# Side-chain variation at the interface between a minibinder and a bacterial sugar-phosphatase

A protein surface that mixes hydrocarbon with charge poses a double problem. A binder must cover the nonpolar side chains closely, yet avoid stripping water from the charged ones without offering them a partner. The largely helical site studied here, on a bacterial sugar-phosphatase, was of this kind, with leucine, isoleucine and methionine lying among glutamate, aspartate and arginine.

The target sequence was: MSSPVTLTARALLLDMDGTLVDSTALVEEIWTMLAHRFGHDPADLLRRIHGVRAVDSIARFAPEGSDVPALLAELDRLELDGSPATVEIPGARDLVAALPAGSHALVTSAGRELARARLTGAGVRVPDLLVTAEDVANGKPHPDGYLLAASRLGVDPADAIVYEDAEAGIQAGLAAGMRVVVVGDHESETTAGLPRVRDHRGTTVEVHDGILTLTLPGA

The starting design, an 86-residue minibinder, was: MLERILRELRAERRRSPSSRSLSSFFAVMSGWLQMKAFARRDPDAAAAVEAALRERRRRGLGRPQVNDLDDFIEFAEQALREYRRR

Here is the predicted structure of the unmutated complex.
């Protein structure tokens, strides 16, 4: 039985899909069908699309000559139509509710409209600061989104903690010079030695003088 | 719900020059996701979808083709028939 882990930070930078909301099954079903259409192995494609912007995944995997704007428009519509069925990652509502304004941001590969729709569907309060697919030139695994969020909060990267579930996002947080908490059961060389939670139940947040103290339940 | 899904698939097929067009492919994706969502809420729908998959295997047809709207319509028609028996 491991001891609880205590971390301090000035801000939490929160991924959305797989971190605050559970959209994994829908995303994987959609991209499995796209993999078949594009002529790719579904297992290989699924390993590479989590945490990555749809525009970047389409650019990488769609056949040459594809009508990319049409593909993206259809995909966006399909994902928006599914957003009311989105549920929270357990404990996500309480975690976000405990964070003061100015102490957190959402950093997602999803577009702004989809991000608001999924958080709303899951009953998770929409953070005041959203860094979305539209806000960055380079998506995850590039650190741009996490760096932009920290900059807008006035927080040094060393004083931020990233919450992430996917390889691309974990790499983005580390490349930004930030500490990362892994949500869920993704494992790779990248996740070795990082703190991990199954979900947000049992995480407590105390706030003193602009410093967040997080107590994560033991594994 | 299965009747509405099938109506929408057939409407797309009438508009499409090919059962393999991009719009046909997204119609299949939408139809399949809606059928799965309904099956999660309705055990008779889940049984009907499974029975339709078993019938295709018995006929040697394999899984419904996501790239072919005509093939998917046939699958959806079979699932609706199975559902109505319940």
């Amino acid at each position: 039985m491991s001891s609880p882990v205590t971390l301090t930070a000035r801000a939490l930078l929160l991924d959305m899909d797989g971190t605050l909301v559970d959209s994994t099954a829908l995303v994987e079903e959609i991209w499995t069908m796209l993999a078949h259409r594009f002529g790719h192995d579904p297992a290989d494609l699924l390993r590479r699309i989590h945490g990555v912007r749809a525009v970047d995944s389409i650019a990488r995997f769609a056949p040459e000559g594809s009508d990319v704007p049409a593909l993206l428009a259809e995909l966006d519509r399909l994902e928006l139509d599914g957003s009311p069925a989105t549920v929270e990652i357990p404990g996500a509502r309480d975690l976000v509710a405990a964070l003061p304004a100015g102490s957190h941001a959402l950093v997602t590969s999803a577009g702004r409209e989809l991000a608001r729709a999924r958080l709303t569907g899951a009953g998770v309060r929409v953070p005041d600061l959203l860094v979305t697919a539209e806000d960055v030139a380079n998506g995850k695994p590039h650190p741009d989104g996490y760096l932009l969020a920290a900059s807008r909060l006035g927080v040094d990267p060393a004083d931020a903690i990233v919450y992430e579930d996917a390889e691309a996002g974990i790499q983005a947080g580390l490349a930004a010079g930030m500490r990362v908490v892994v949500v869920g059961d993704h494992e790779s060389e990248t996740t070795a030695g990082l703190p991990r939670v199954r979900d947000h139940r049992g995480t407590t947040v105390e706030v003193h003088d602009g410093i967040l103290t997080l107590t994560l339940p033991g594994a | 719900m299965l009747e509405r899904i099938l109506r929408e698939l057939r409407a797309e097929r009438r508009r499409s020059p090919s059962s393999r067009s991009l719009s046909s492919f997204f119609a299949v994706m939408s139809g399949w996701l809606q059928m799965k969502a309904f099956a999660r809420r309705d055990p008779d729908a889940a049984a009907a979808v499974e029975a339709a998959l078993r019938e295709r295997r018995r006929r040697g047809l394999g899984r419904p083709q996501v790239n072919d709207l005509d093939d998917f319509i046939e699958f959806a028609e079979q699932a609706l028939r199975e559902y109505r028996r319940r």

All structures and binding outcomes described here were computed predictions, not measurements. Each trial made one or more swaps in the best design so far, termed the reference, and swaps were carried forward only when the variant outranked it.

## The binder's second helix and its flanking loops

Our calculations indicated that the first swap, Phe25 to Tyr, disfavored complex formation with the target. In the reference, this ring on the binder's second helix lay against target Met33, Leu34 and Arg37. The variant could not be placed with confidence, so its contacts were unknown, but the added hydroxyl may have been costly to bury among those side chains.

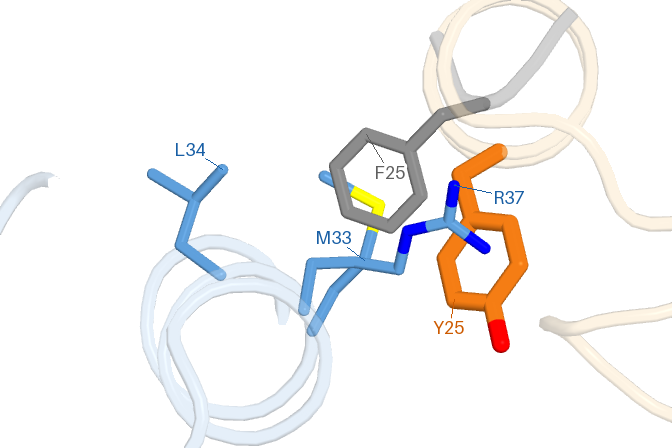
Phe25 to Tyr, with the old side chain in gray, the new one in orange, and target Met33, Leu34 and Arg37 in blue. In every panel, a dashed line is a polar contact in that particular model; some don't hold up in repeat predictions, and the text doesn't count them.

For the Lys36 to Arg variant, predicted binding was on par with that of the reference. The lysine, also on the second helix, rested against target Glu29 and formed a salt bridge with it. Arginine kept the bridge without the packing, suggesting that either cation could serve. Lysine was retained.

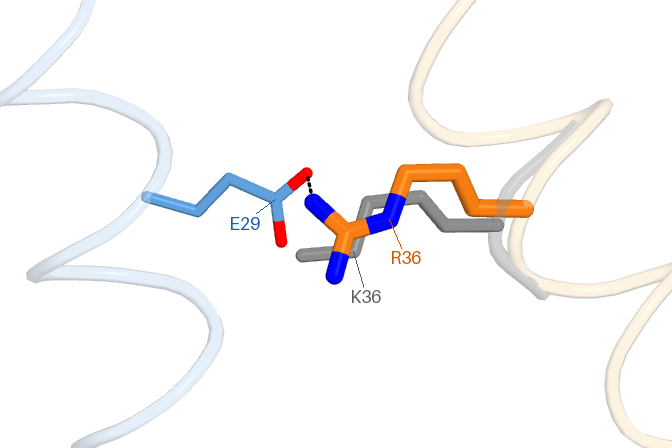
Lys36 to Arg, beside target Glu29.

As far as modelled binding went, Asn67 to Gly was neutral. This loop asparagine only grazed target His36 and Arg37, and glycine made no lasting contact, so there was apparently little to lose.

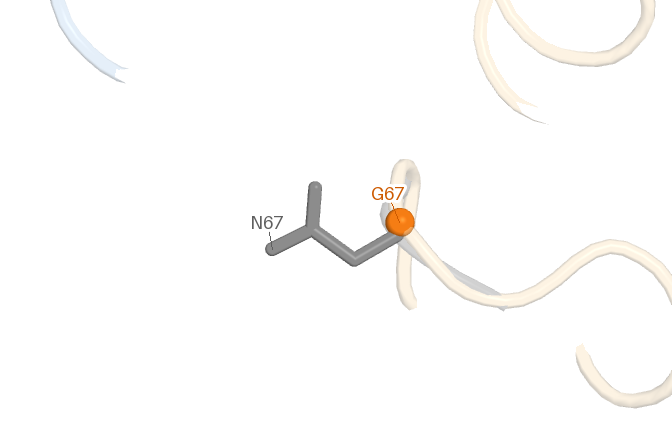
Asn67 to Gly, with the old binder superposed on the new pose and no target residue near enough to draw.

The calculations indicated that Arg20 to Thr favored complex formation, and this variant became the reference. Both loop residues made a backbone hydrogen bond to target Arg37, while elsewhere binder Gln65 replaced Val66 against target Met33. Since the hydrogen bond persisted, the gain may have come from removing a positive charge near the target arginine.

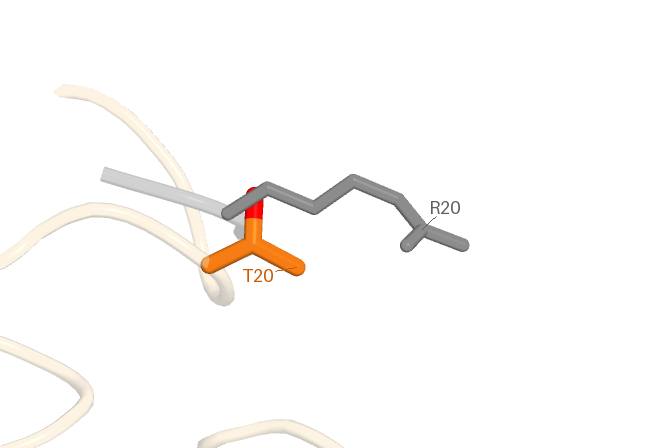
Arg20 to Thr, with no target residue close enough to be shown.

## The middle of the helical face and its surroundings

With Met29 to Ala and Leu33 to Met together, predicted binding was far stronger than that of the reference, and both swaps were carried forward. On the second helix, Met29 had touched target Ile30, Met33 and Leu78, and alanine kept the latter two. Binder Leu33 had met target Leu26, Glu29, Ile30 and Leu78; methionine gave up Leu78 but added target Met33, Asp81 and Gly82.

The neighbors adjusted as well. Binder Leu22 moved from target Leu71 to Arg37, binder Trp32 took over from Gln65 against target Met33, and binder Gln34 reached target Asp81. A small residue one turn from a long, flexible one may have let the helix seat more closely, although neither swap could be credited alone.

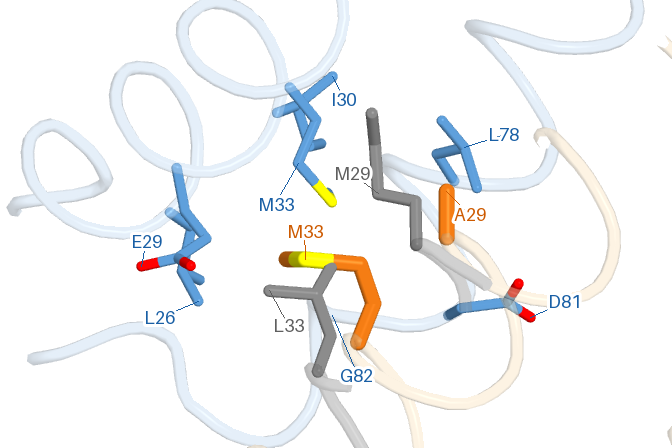
Leu33 to Met and Met29 to Ala, among target Leu26, Glu29, Ile30, Met33, Leu78, Asp81 and Gly82.

In terms of predicted binding, Ser30 to Ala was severely detrimental. The serine, on the same helix, had hydrogen-bonded to target Arg77 and Asp81, whereas alanine merely brushed target Leu78. Binder Trp32 and Met33 both lost contact with target Met33, and binder Met33 also left target Asp81. The hydroxyl probably both satisfied charged groups and positioned the neighboring side chains.

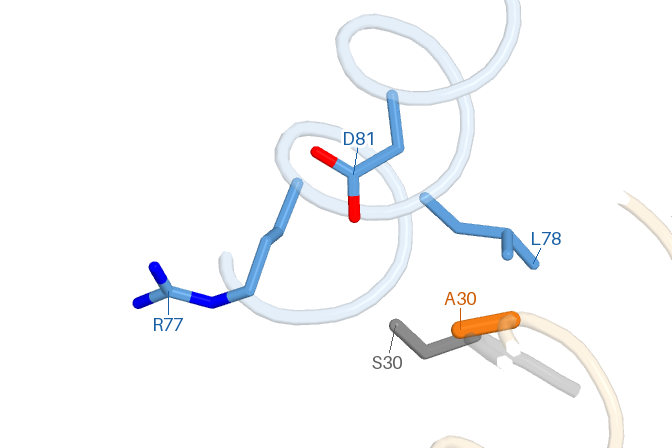
Ser30 to Ala, with target Arg77, Leu78 and Asp81.

Leu22 to Met, combined with Asp42 to Asn, was calculated to disfavor the complex. Early in the second helix, either residue at position 22 lay against target Arg37, and neither residue at loop position 42 held a steady contact. Binder Arg40 lost its hydrogen bond to the backbone of target Ala85, but the contacts did not clearly explain the decline or implicate either swap.

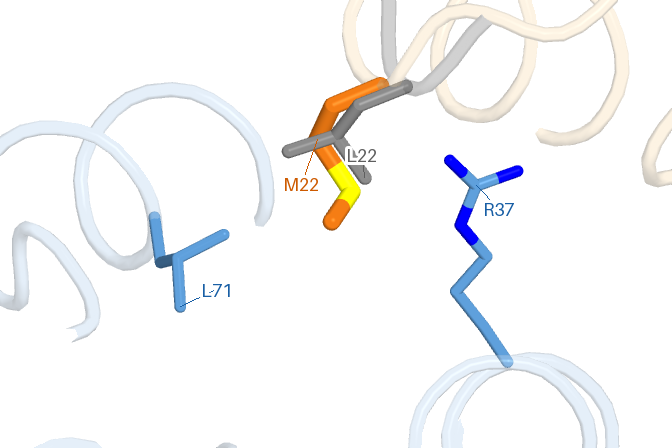
Leu22 to Met, with target Arg37 and Leu71.

The Ala37 to Val variant was predicted to bind far more weakly than the reference. Alanine, late in the second helix, sat against target Pro84, and valine touched target Gly82 as well. Binder Met33 exchanged target Leu26 for Leu78, and binder Trp32 lost target Met33. The branched side chain seemed too bulky for this close approach, disturbing the packing farther along the helix.

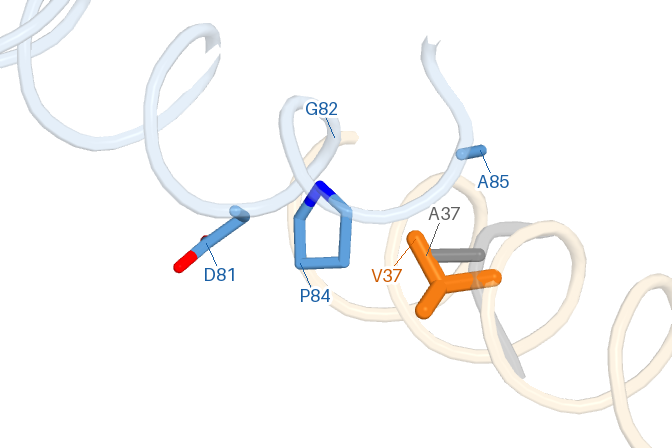
Ala37 to Val, with target Asp81, Gly82, Pro84 and Ala85.

For computed binding, Thr20 to Tyr was neutral, and threonine stayed. The backbone hydrogen bond to target Arg37 survived the much larger side chain, as might be expected of a main-chain interaction. Binder Arg40 again lost its bond to target Ala85, here without evident cost.

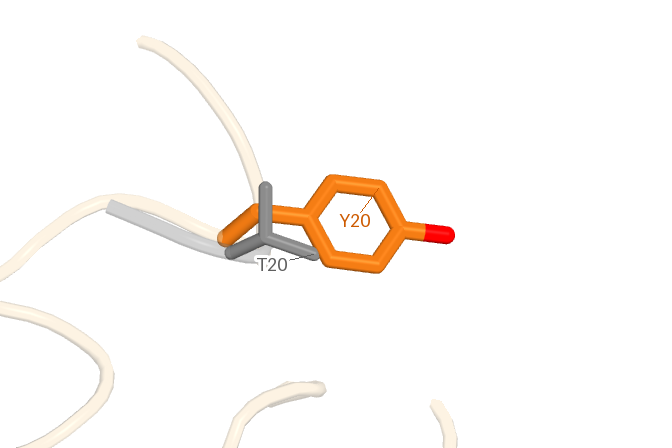
Thr20 to Tyr, with no target residue within drawing distance.

Our calculations indicated that Ala29 to Val disfavored association. Valine still touched target Met33 and Leu78, but the binder shifted its pose. Binder Ser30 lost its hydrogen bond to target Asp81, and binder Phe26 lost target Leu34. Meanwhile, binder Leu22 moved from target Arg37 to Ala70 and Leu71, and binder Gln65 returned to target Met33. Extra bulk at this central position probably displaced the helix.

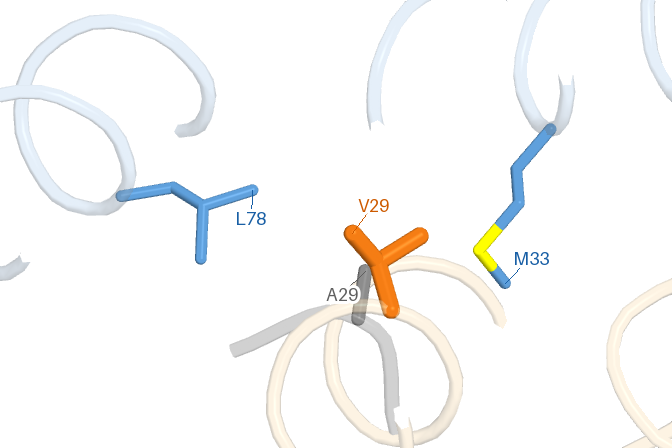
Ala29 to Val, against target Met33 and Leu78.

## The rim of the interface in relation to its core

For the variant carrying Ser21 to Ala and Ala27 to Tyr, predicted binding was weaker than that of the reference. Loop position 21 made only glancing contact with target Arg37 before and after. On the second helix, Ala27 had no steady partner, and tyrosine just reached target Arg77. Binder Asn67 gained a hydrogen bond to the backbone of target His36. These contacts did not account for the loss.

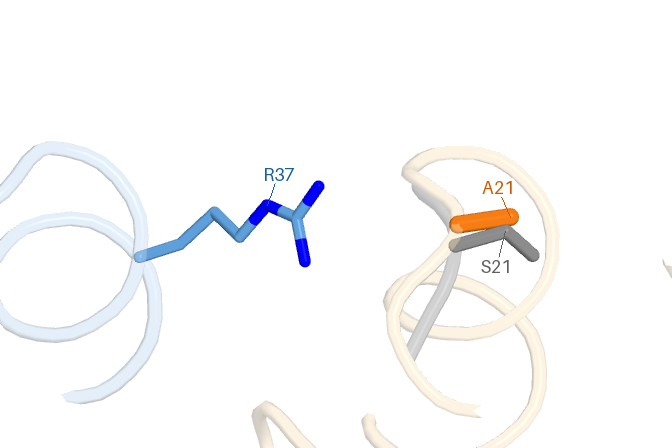
Ser21 to Ala, near target Arg37.

As far as predicted binding went, Arg40 to Glu was neutral, and arginine was kept. Near the end of the second helix, glutamate preserved the packing against target Ala85 but not the hydrogen bond to its backbone. Tolerance of a charge reversal suggested that neither that bond nor the positive charge contributed much.

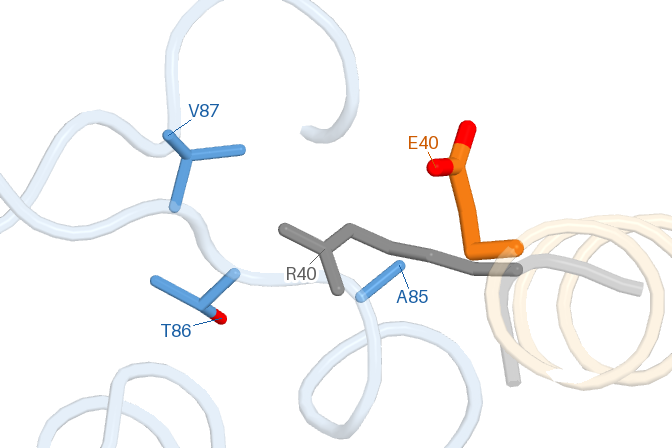
Arg40 to Glu, with target Ala85, Thr86 and Val87.

The calculations found Thr20 to Glu neutral toward complex formation, and the reference stood. Once more the backbone hydrogen bond to target Arg37 remained. Threonine, tyrosine and glutamate thus performed alike and only arginine fell behind, consistent with a position indifferent to shape but unsuited to positive charge.

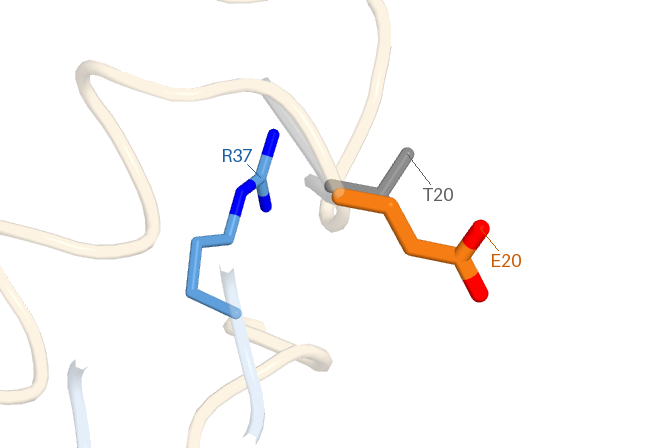
Thr20 to Glu, with no target residue near enough to appear.

Binding of the Met33 to Gly variant was predicted to be far weaker than that of the reference. The binder's methionine had spanned target Leu26, Glu29, Ile30, Met33, Asp81 and Gly82, and without it no reliable arrangement of the complex emerged. Glycine presumably emptied the center of the interface and may also have destabilized the helix.

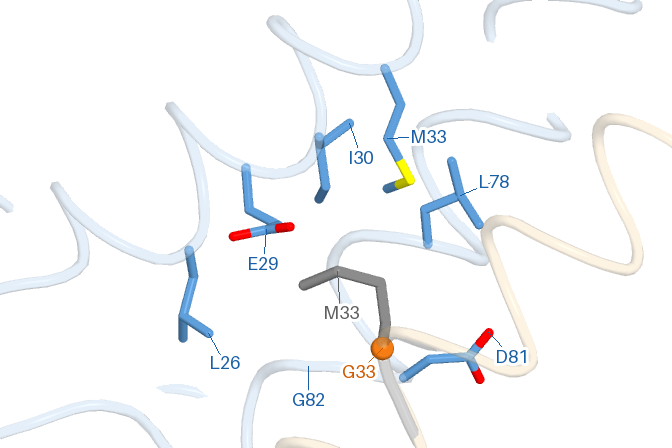
Met33 to Gly, with the variant overlaid on the earlier pose beside target Leu26, Glu29, Ile30, Met33, Leu78, Asp81 and Gly82.

For modelled binding, Val28 to Ala was beneficial, and the variant became the reference. Neither residue at this second-helix position touched the target consistently, so the contacts offered no explanation. Alanine favors helices more than valine does and may have steadied the binding helix.

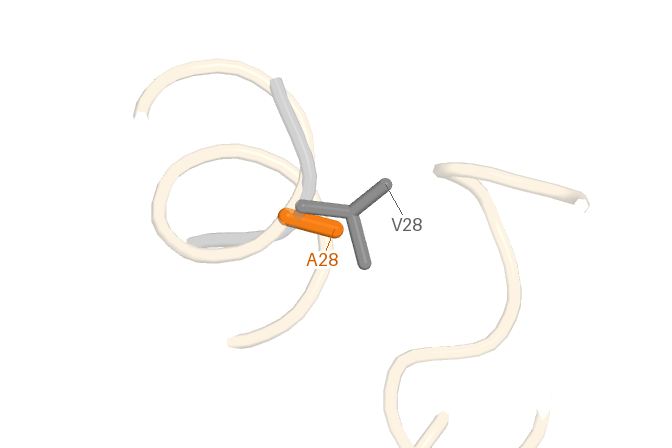
Val28 to Ala, with no target residue close enough to draw.

Our calculations indicated that Glu8 to Tyr together with Arg41 to Met was neutral toward complex formation, and neither was kept. On the first helix, Glu8 had skimmed target Arg77, and tyrosine hydrogen-bonded to it. On the second, methionine settled against target Pro84, which Arg41 had scarcely reached. Such peripheral contacts may have been too exposed to water to yield a net gain.

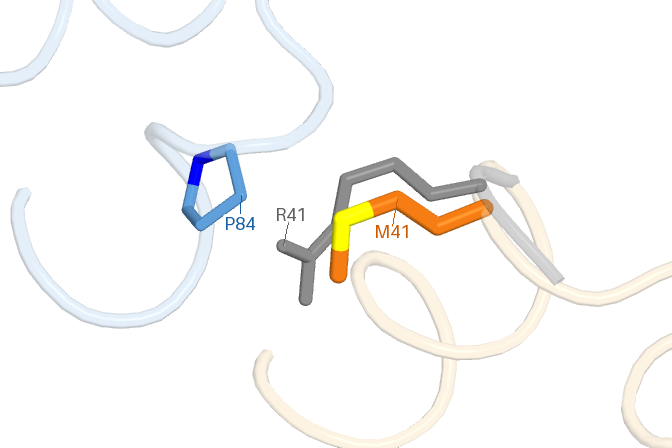
Arg41 to Met, beside target Pro84.

With Ser30 to Val and Ala37 to Val, computed binding was far weaker than that of the reference. Position 30 traded its hydrogen bond to target Asp81 for nonpolar contact with Leu78, and Val37 again touched target Gly82 in addition to Pro84. Binder Trp32 and Met33 lost target Met33, and binder Met33 also lost target Asp81, echoing Ser30 to Ala. However, Ala37 to Val had been very damaging alone, so the share due to Val30 could not be determined.

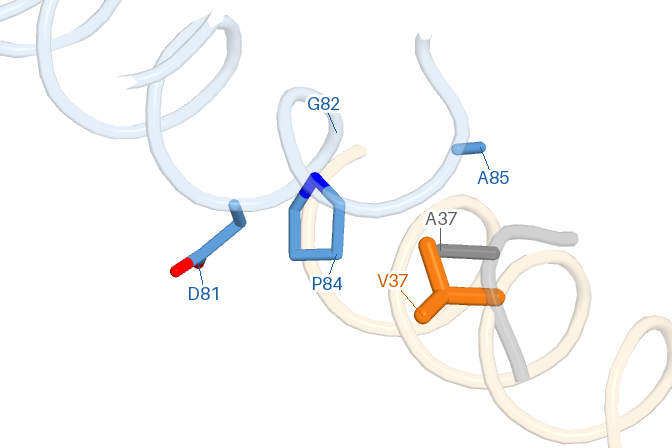
Ala37 to Val in the double variant, with target Asp81, Gly82, Pro84 and Ala85.

## The interface as a whole

The best design carried Arg20 to Thr, Val28 to Ala, Met29 to Ala and Leu33 to Met. It ranked far above the start in predicted binding, and its interface was modelled with confidence.

Its sequence was: MLERILRELRAERRRSPSSTSLSSFFAAASGWMQMKAFARRDPDAAAAVEAALRERRRRGLGRPQVNDLDDFIEFAEQALREYRRR

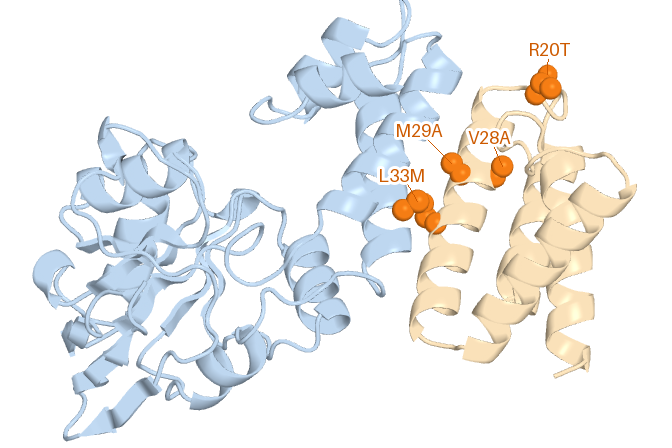
The final complex, with the target in pale blue, the binder in pale orange, and side chains that differ from the start as orange spheres.

The predictions favored an interface carried mainly by one helix, with large nonpolar side chains interspersed with small ones. Binder Phe25 covered target Met33, Leu34 and Arg37, and binder Met33, introduced together with Ala29, reached from target Ile30 to Gly82. Binder Phe26, against target Leu34, Leu71, Glu74 and Leu78, and binder Trp32, against target Glu29 and Met33, completed this face but were never varied. The favored polar partners were a serine at binder position 30 for target Asp81 and either lysine or arginine at 36 for target Glu29. Alanine was preferred at 29 and 37, where the chains approached closely, and at 28, away from the contact.

The changes to avoid, according to the predictions, were valine at binder positions 28, 29 or 37, a hydroxyl on the ring at 25, loss of the hydroxyl at 30, removal of the side chain at 33, and arginine at 20. Peripheral positions 8, 40, 41 and 67 tolerated the swaps tried, but added contacts at the rim brought no predicted advantage.